Designing a minibinder against a Rhodococcus DUF222 domain-containing protein

Target sequence: MGTGALNDAVLILKRAVMPDQASLEKQLLAELREMRDWVSIAGVLHLLGTSSWVAGREAVRPVLECIDTSTRLRIGRVDSQYREIPKPLPVEELLDRIFTIDDAADRSFEMMQLFIDATDTSADDAPGRC

Starting binder sequence: GNLEQLKEFYQQFGAVNAIEDLEEQLREAQKLLAEVKAERATIIPDTDLNRKDSLMVRQVINFLEDLIAQAKAKIAAQ

Backbone model:
Amino acid sequence: MGTGALNDAVLILKRAVMPDQASLEKQLLAELREMRDWVSIAGVLHLLGTSSWVAGREAVRPVLECIDTSTRLRIGRVDSQYREIPKPLPVEELLDRIFTIDDAADRSFEMMQLFIDATDTSADDAPGRC
Amino acid sequence: GNLEQLKEFYQQFGAVNAIEDLEEQLREAQKLLAEVKAERATIIPDTDLNRKDSLMVRQVINFLEDLIAQAKAKIAAQ
């Protein structure tokens, strides 16, 4: 009874402590360089040792706040083209769009549609150098 | 369009993830993984929309590979 739920819970045991904003920015930039492509919010959660299936606002908010304060990261959606969401990011509105969805599969699908990318800012302007 | 196909793959992952019998789950996950990989191979990431589609399908592949590894480990522990 309930053994299917154990498959979703196993990855939570590997949950990493959430890094500070400077460490998170560095980690996201490294992943973008490695992938040579955009990374979705769902992809970021996977990188951080959790899953878009189970993650709540508390897992996503620090990611959005990191992007909002960074000059080297941007976030956007794709309809026909990548459309950057302007800063200051509407963090609570973005979270509400995701987390008012009750169904975990649909909520996770929404997280897959927000894409992080590197900006064209020179490497010397990285805000995580404090 | 492509968005509907992607949503269907993700919902299929959810259904496989909910299977309680580990041997059945493993078989269904492997079958779905092959289908998703074949579909991803048809996506040429030459537009932003196609890049999005390829990346979303890759995320489904990642979920399936994790599920398969977990199912194999649980079967081996029985």
């Amino acid at each position: 009874m309930g053994t299917g739920a154990l498959n979703d819970a196993v990855l939570i045991l590997k949950r990493a402590v959430m890094p500070d904003q400077a460490s998170l920015e560095k980690q996201l930039l490294a992943e973008l360089r490695e992938m040579r492509d955009w990374v979705s919010i769902a992809g970021v959660l996977h990188l951080l040792g959790t899953s878009s299936w189970v993650a709540g606002r508390e897992a996503v908010r620090p990611v959005l706040e990191c992007i909002d304060t960074s000059t080297r990261l941007r976030i956007g959606r794709v309809d026909s083209q990548y459309r950057e969401i302007p800063k200051p990011l509407p963090v609570e509105e973005l979270l509400d769009r995701i987390f008012t969805i009750d169904d975990a599969a649909d909520r996770s699908f929404e997280m897959m549609q927000l894409f992080i990318d590197a900006t064209d800012t020179s490497a010397d302007d990285a805000p995580g150098r404090c | 369009g492509n968005l509907e196909q992607l949503k269907e793959f993700y919902q299929q992952f959810g259904a496989v993830n909910a299977i309680e019998d580990l041997e059945e789950q493993l078989r269904e996950a492997q079958k779905l993984l092959a289908e998703v990989k074949a579909e991803r191979a048809t996506i040429i990431p030459d537009t932003d929309l196609n890049r999005k589609d390829s990346l979303m399908v890759r995320q489904v592949i990642n979920f399936l590979e994790d599920l398969i590894a977990q199912a194999k480990a649980k079967i081996a522990a029985q």

All structures here are computer models, and every effect on binding is predicted from them rather than measured.

1. What does K74T, in the binder's third helix, do to the starting design? The variant is expected to bind about as well. Neither lysine nor threonine keeps a lasting contact with the target here, so there is probably little to gain or lose. The starting design remains the best design so far.

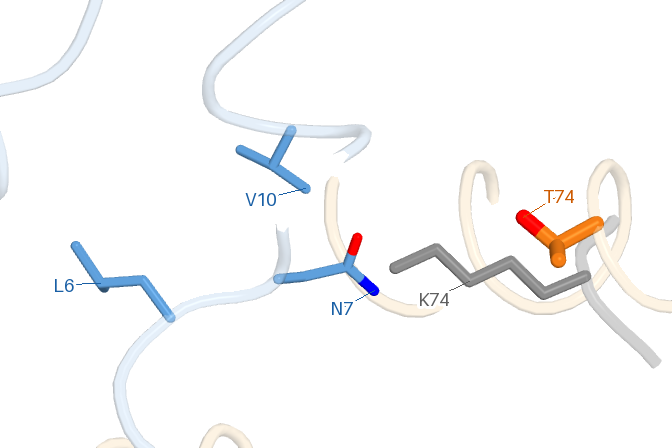
K74T, with the old side chain in gray, the new one in orange, and target Leu6, Asn7 and Val10 in blue. Throughout, dashed lines are the polar contacts of just the one model drawn; the text follows the consensus of the predictions, so the two can differ.

2. How does K74L fare at the same position? Predicted binding is essentially unchanged. Unlike lysine, leucine grazes target Ala5, and binder Arg51 settles against target Asp37, but these additions seem too minor to matter. Lys74 stays.

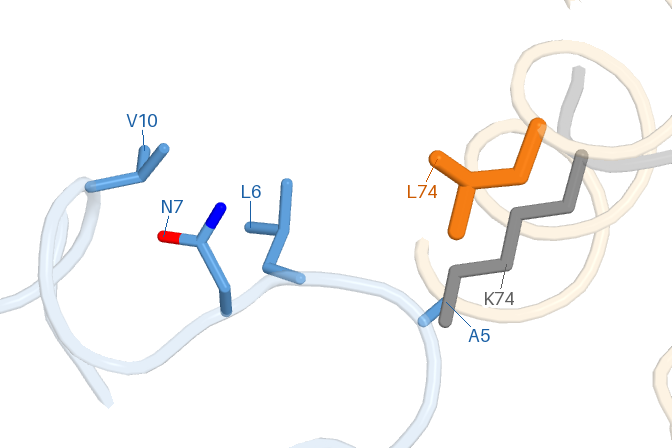
K74L beside target Ala5, Leu6, Asn7 and Val10.

3. What follows from R58M, also in the third helix? This design is expected to be an equally good binder, and the mutation is not kept. Neither side chain engages the target consistently. Elsewhere, binder Lys7 gains a salt bridge to target Asp106, while binder Tyr10 loses its contacts with target Trp53 and Ala105 and its hydrogen bond to Ser108. These shifts may offset each other.

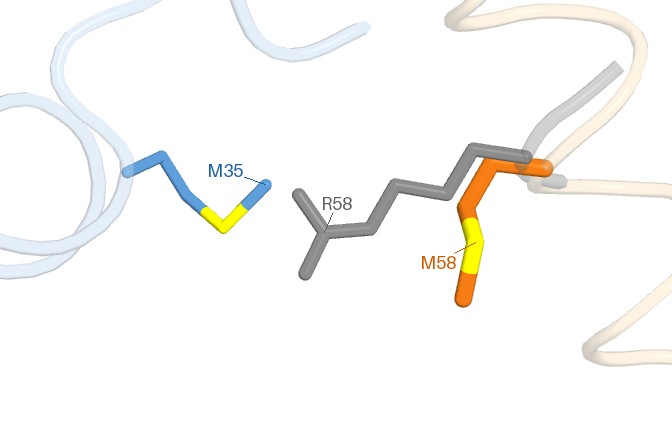
R58M with target Met35.

4. Does F63Q, exchanging a ring for an amide in the third helix, alter binding? No real difference is expected. Binder Phe63 only brushes target Ser52 and Ser108, whereas glutamine hydrogen-bonds to Ser52. That bond may merely repay the cost of taking polar groups out of water. The starting design is retained.

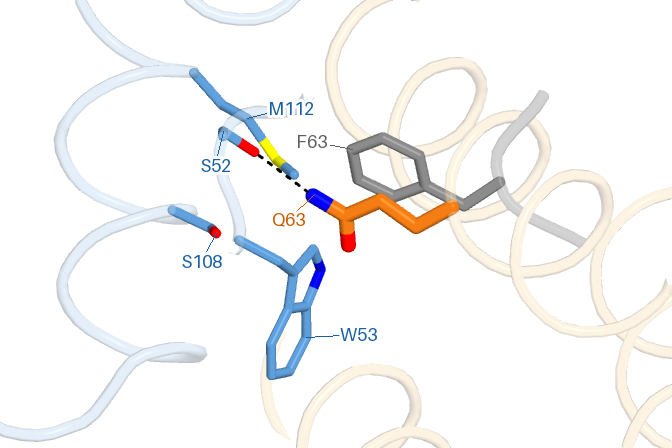
F63Q among target Ser52, Trp53, Ser108 and Met112.

5. What happens when F13W enlarges a ring in the first helix? The binder is expected to be neither stronger nor weaker, so Phe13 stays. Both rings rest against target Trp53, and the larger one finds no new partner. Added packing between binder Arg51 and target Asp37 makes no evident difference.

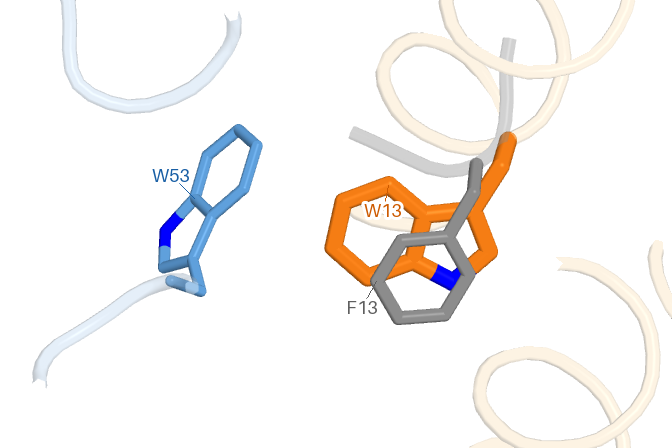
F13W next to target Trp53.

6. What is the effect of L55K in the third helix? The result is expected to be a weaker binder, and Leu55 is kept. Leucine nestles against target Asp37, Trp38 and Phe115. Lysine still meets Asp37 and Phe115, but trades the packing against Trp38 for a hydrogen bond to its backbone. This largely aromatic patch probably suits a branched hydrocarbon better than a charged chain.

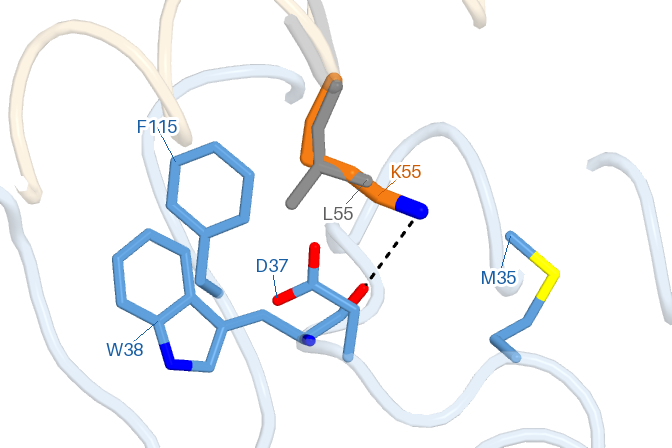
L55K with target Met35, Asp37, Trp38 and Phe115.

7. How does F63L compare with the best design so far? It is expected to be a stronger binder, and the mutation is carried forward. Where phenylalanine skims target Ser52 and Ser108, leucine lies against Trp53, suggesting that a smaller nonpolar side chain fits better. The first helix changes contacts too: binder Lys7 gains a salt bridge to target Asp106, and binder Tyr10 gives up target Trp53 and its hydrogen bond to Ser108.

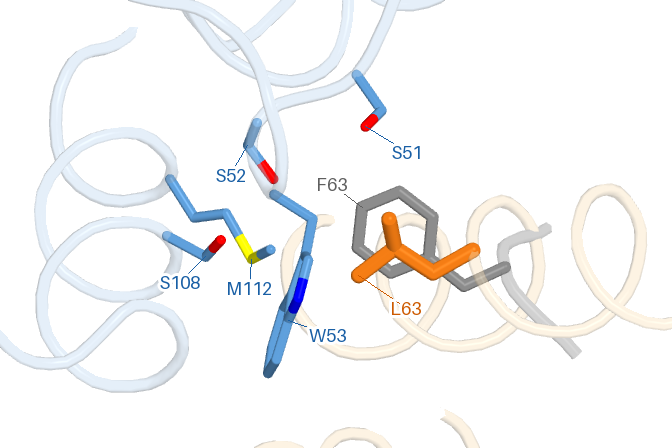
F63L among target Ser51, Ser52, Trp53, Ser108 and Met112.

8. With Leu63 in place, what does Q59D do in the third helix? A stronger binder is expected, and this becomes the best design so far. Aspartate preserves glutamine's contacts with target Ala42 and Met112 and adds a hydrogen bond to Ser40. The shorter side chain plausibly positions an oxygen well for that hydroxyl. The gain comes even though binder Lys7 loses its salt bridge to target Asp106.

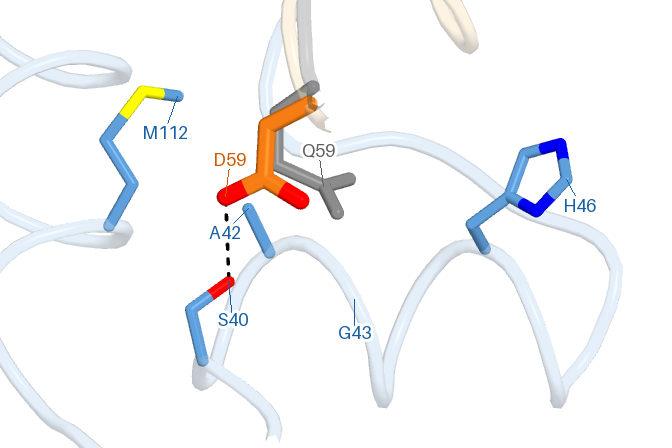
Q59D near target Ser40, Ala42, Gly43, His46 and Met112.

9. What comes of N17I in the first helix? Expected binding stays about level, and Asn17 remains. Asparagine only grazes target Trp53, while isoleucine sits against target Val10 and Trp53. The contacts do not explain why this extra nonpolar packing brings no benefit.

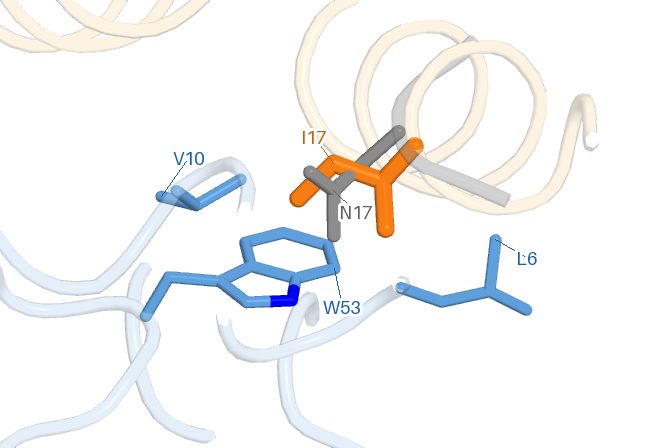
N17I with target Leu6, Val10 and Trp53, the old binder superimposed on the new pose.

10. How does the design respond to Y10V in the first helix? It is expected to be a much stronger binder, and Y10V joins F63L and Q59D. Tyrosine lies against target Ser108, Phe109 and Met112, whereas valine meets Ala105 and Met112. Binder Val60 now reaches target Met112 and binder Lys7 regains its salt bridge to target Asp106, although binder Leu63 leaves target Trp53. Removing the bulky ring may let both helices seat better around Met112.

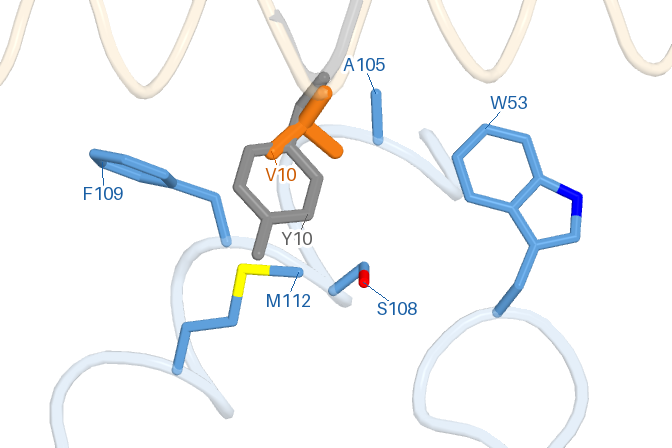
Y10V among target Trp53, Ala105, Ser108, Phe109 and Met112.

11. What if D66N removes a charge from the third helix? The variant is expected to match the best design so far, which keeps Asp66. Aspartate hydrogen-bonds to target His46, while asparagine makes only glancing contact with it. That bond therefore appears to contribute little.

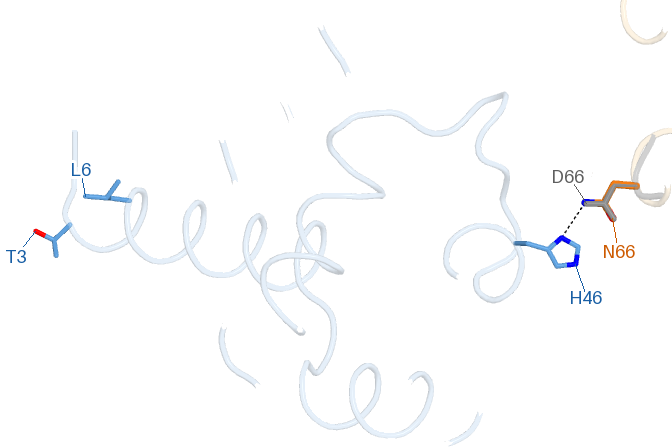
D66N with target Thr3, Leu6 and His46.

12. Where does Q11V, in the first helix, leave the design? Predicted binding is much the same, and Gln11 stays. Glutamine lightly touches target Ala105 and Asp106, and valine just brushes Ala105, so the position seems peripheral. Binder Lys7 also comes to rest against target Asp106, without apparent benefit.

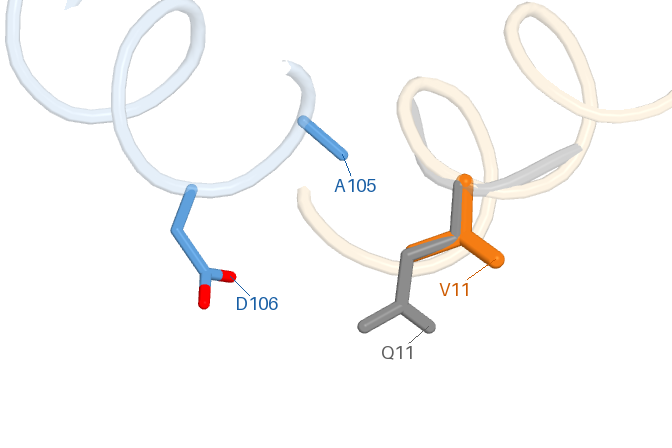
Q11V beside target Ala105 and Asp106.

13. How does K52V in the third helix turn out? This trial is expected to give a weaker binder, so Lys52 is retained. Valine keeps the packing against target Val78 and Phe115 and adds Trp38, but cannot make lysine's hydrogen bond to the Val78 backbone. Binder Met56 gains target Phe115, yet binder Asp48 loses target Trp38, Gln81 and its hydrogen bond to the Tyr82 backbone. Lysine's reach and amino group probably anchor this end of the helix.

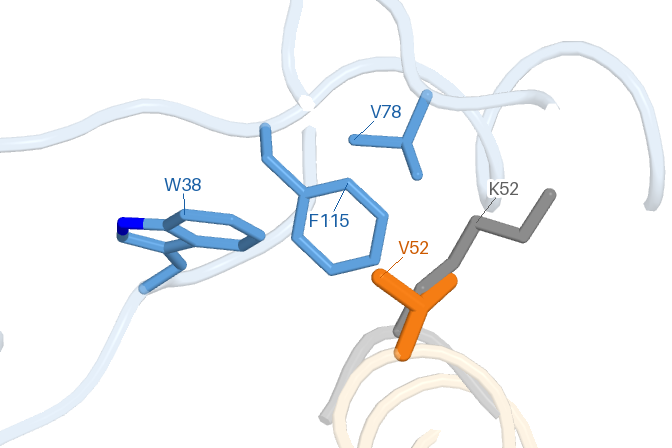
K52V with target Trp38, Val78 and Phe115.

14. Does K7R change anything in the first helix? A binder of similar strength is expected, and Lys7 stays. Arginine reproduces both the salt bridge to target Asp106 and the contact with Phe109, as suits another long, positive side chain.

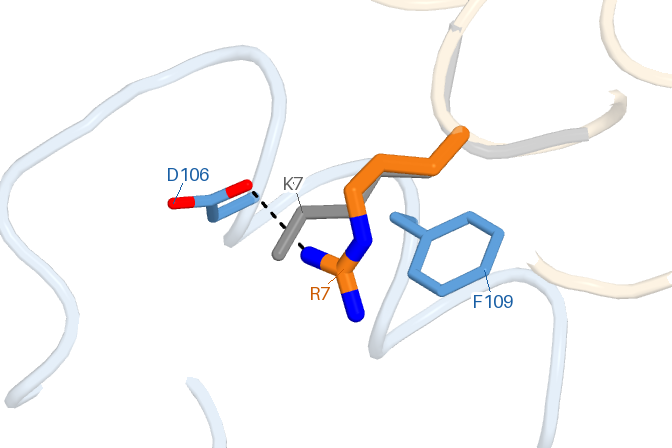
K7R beside target Asp106 and Phe109.

15. What about an aromatic ring there, with K7Y? Binding is predicted to hold steady, and the mutation is not adopted. Tyrosine replaces the salt bridge with a hydrogen bond to target Asp106 and leans on Asp106 and Phe109, which suggests the charge is dispensable. Farther away, binder Leu49 loses touch with target Ser80.

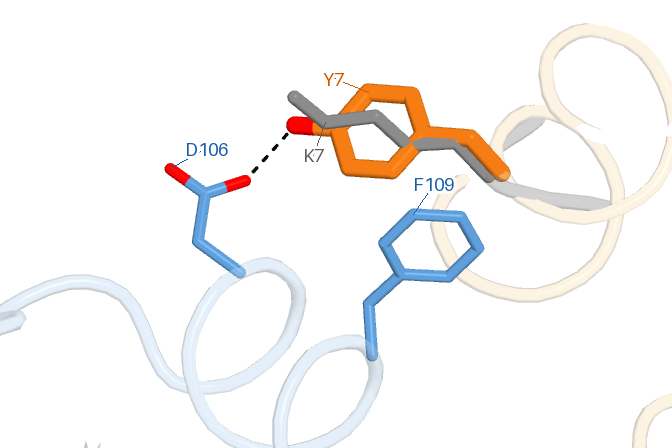
K7Y beside target Asp106 and Phe109.

16. How does K7H compare with lysine? It is expected to be a comparable binder, leaving the best design so far unchanged. Histidine also substitutes a hydrogen bond for the salt bridge to target Asp106 while staying against Phe109. Either kind of polar link seems to suffice.

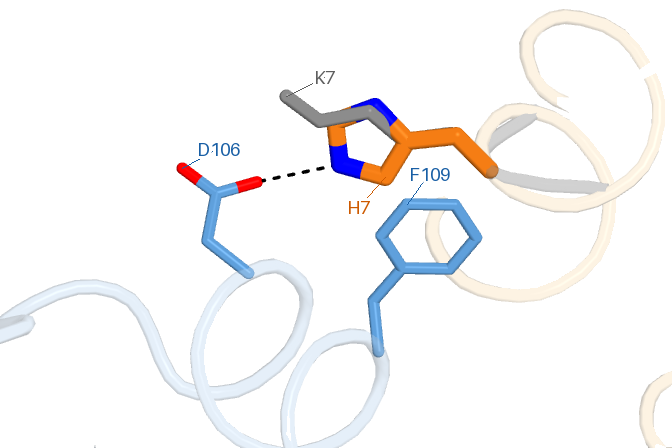
K7H beside target Asp106 and Phe109.

The best design overall carries Y10V, Q59D and F63L and is expected to be a much stronger binder than the start, with a confidently predicted interface.

Its sequence is: GNLEQLKEFVQQFGAVNAIEDLEEQLREAQKLLAEVKAERATIIPDTDLNRKDSLMVRDVINLLEDLIAQAKAKIAAQ

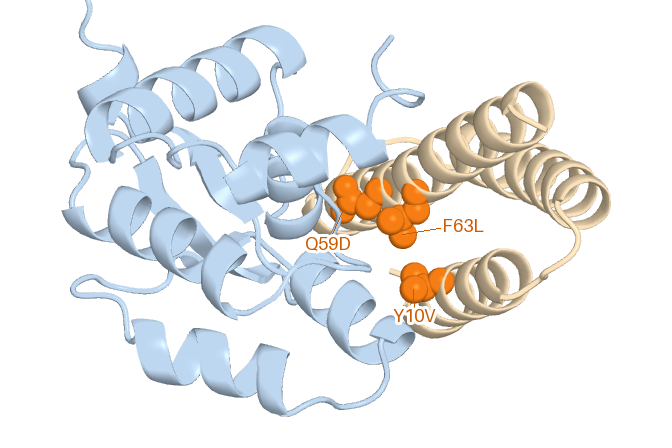
The final complex, with the target in pale blue, the binder in pale orange, and the side chains changed by Y10V, Q59D and F63L as orange spheres.

The predictions favor a binder whose first and third helices cover target Phe109 and Met112. Binder Leu3, Val10, Met56 and Val60 supply nonpolar surface there, with compact valine much preferred to tyrosine at position 10. Binder position 7 accepts varied side chains, all of which rest on target Phe109 and form a polar link to Asp106. At binder position 13, either phenylalanine or tryptophan serves against target Trp53.

Along the binder's third helix, the models favor aspartate at 59, within hydrogen-bonding reach of target Ser40, and leucine at 63, although its contact with target Trp53 does not persist in the final design. They also favor nonpolar Leu55 against target Trp38 and Phe115, and a long hydrogen-bond donor, Lys52, for the backbone of target Val78. Nearby, binder Asp48 bonds to the backbone of target Tyr82 and binder Arg51 pairs with target Asp37, though no trial varies either. The choices to avoid are lysine at binder position 55, valine at 52 and a bulky tyrosine at 10, while the mutations tried at 11, 17, 58, 66 and 74 make little predicted difference.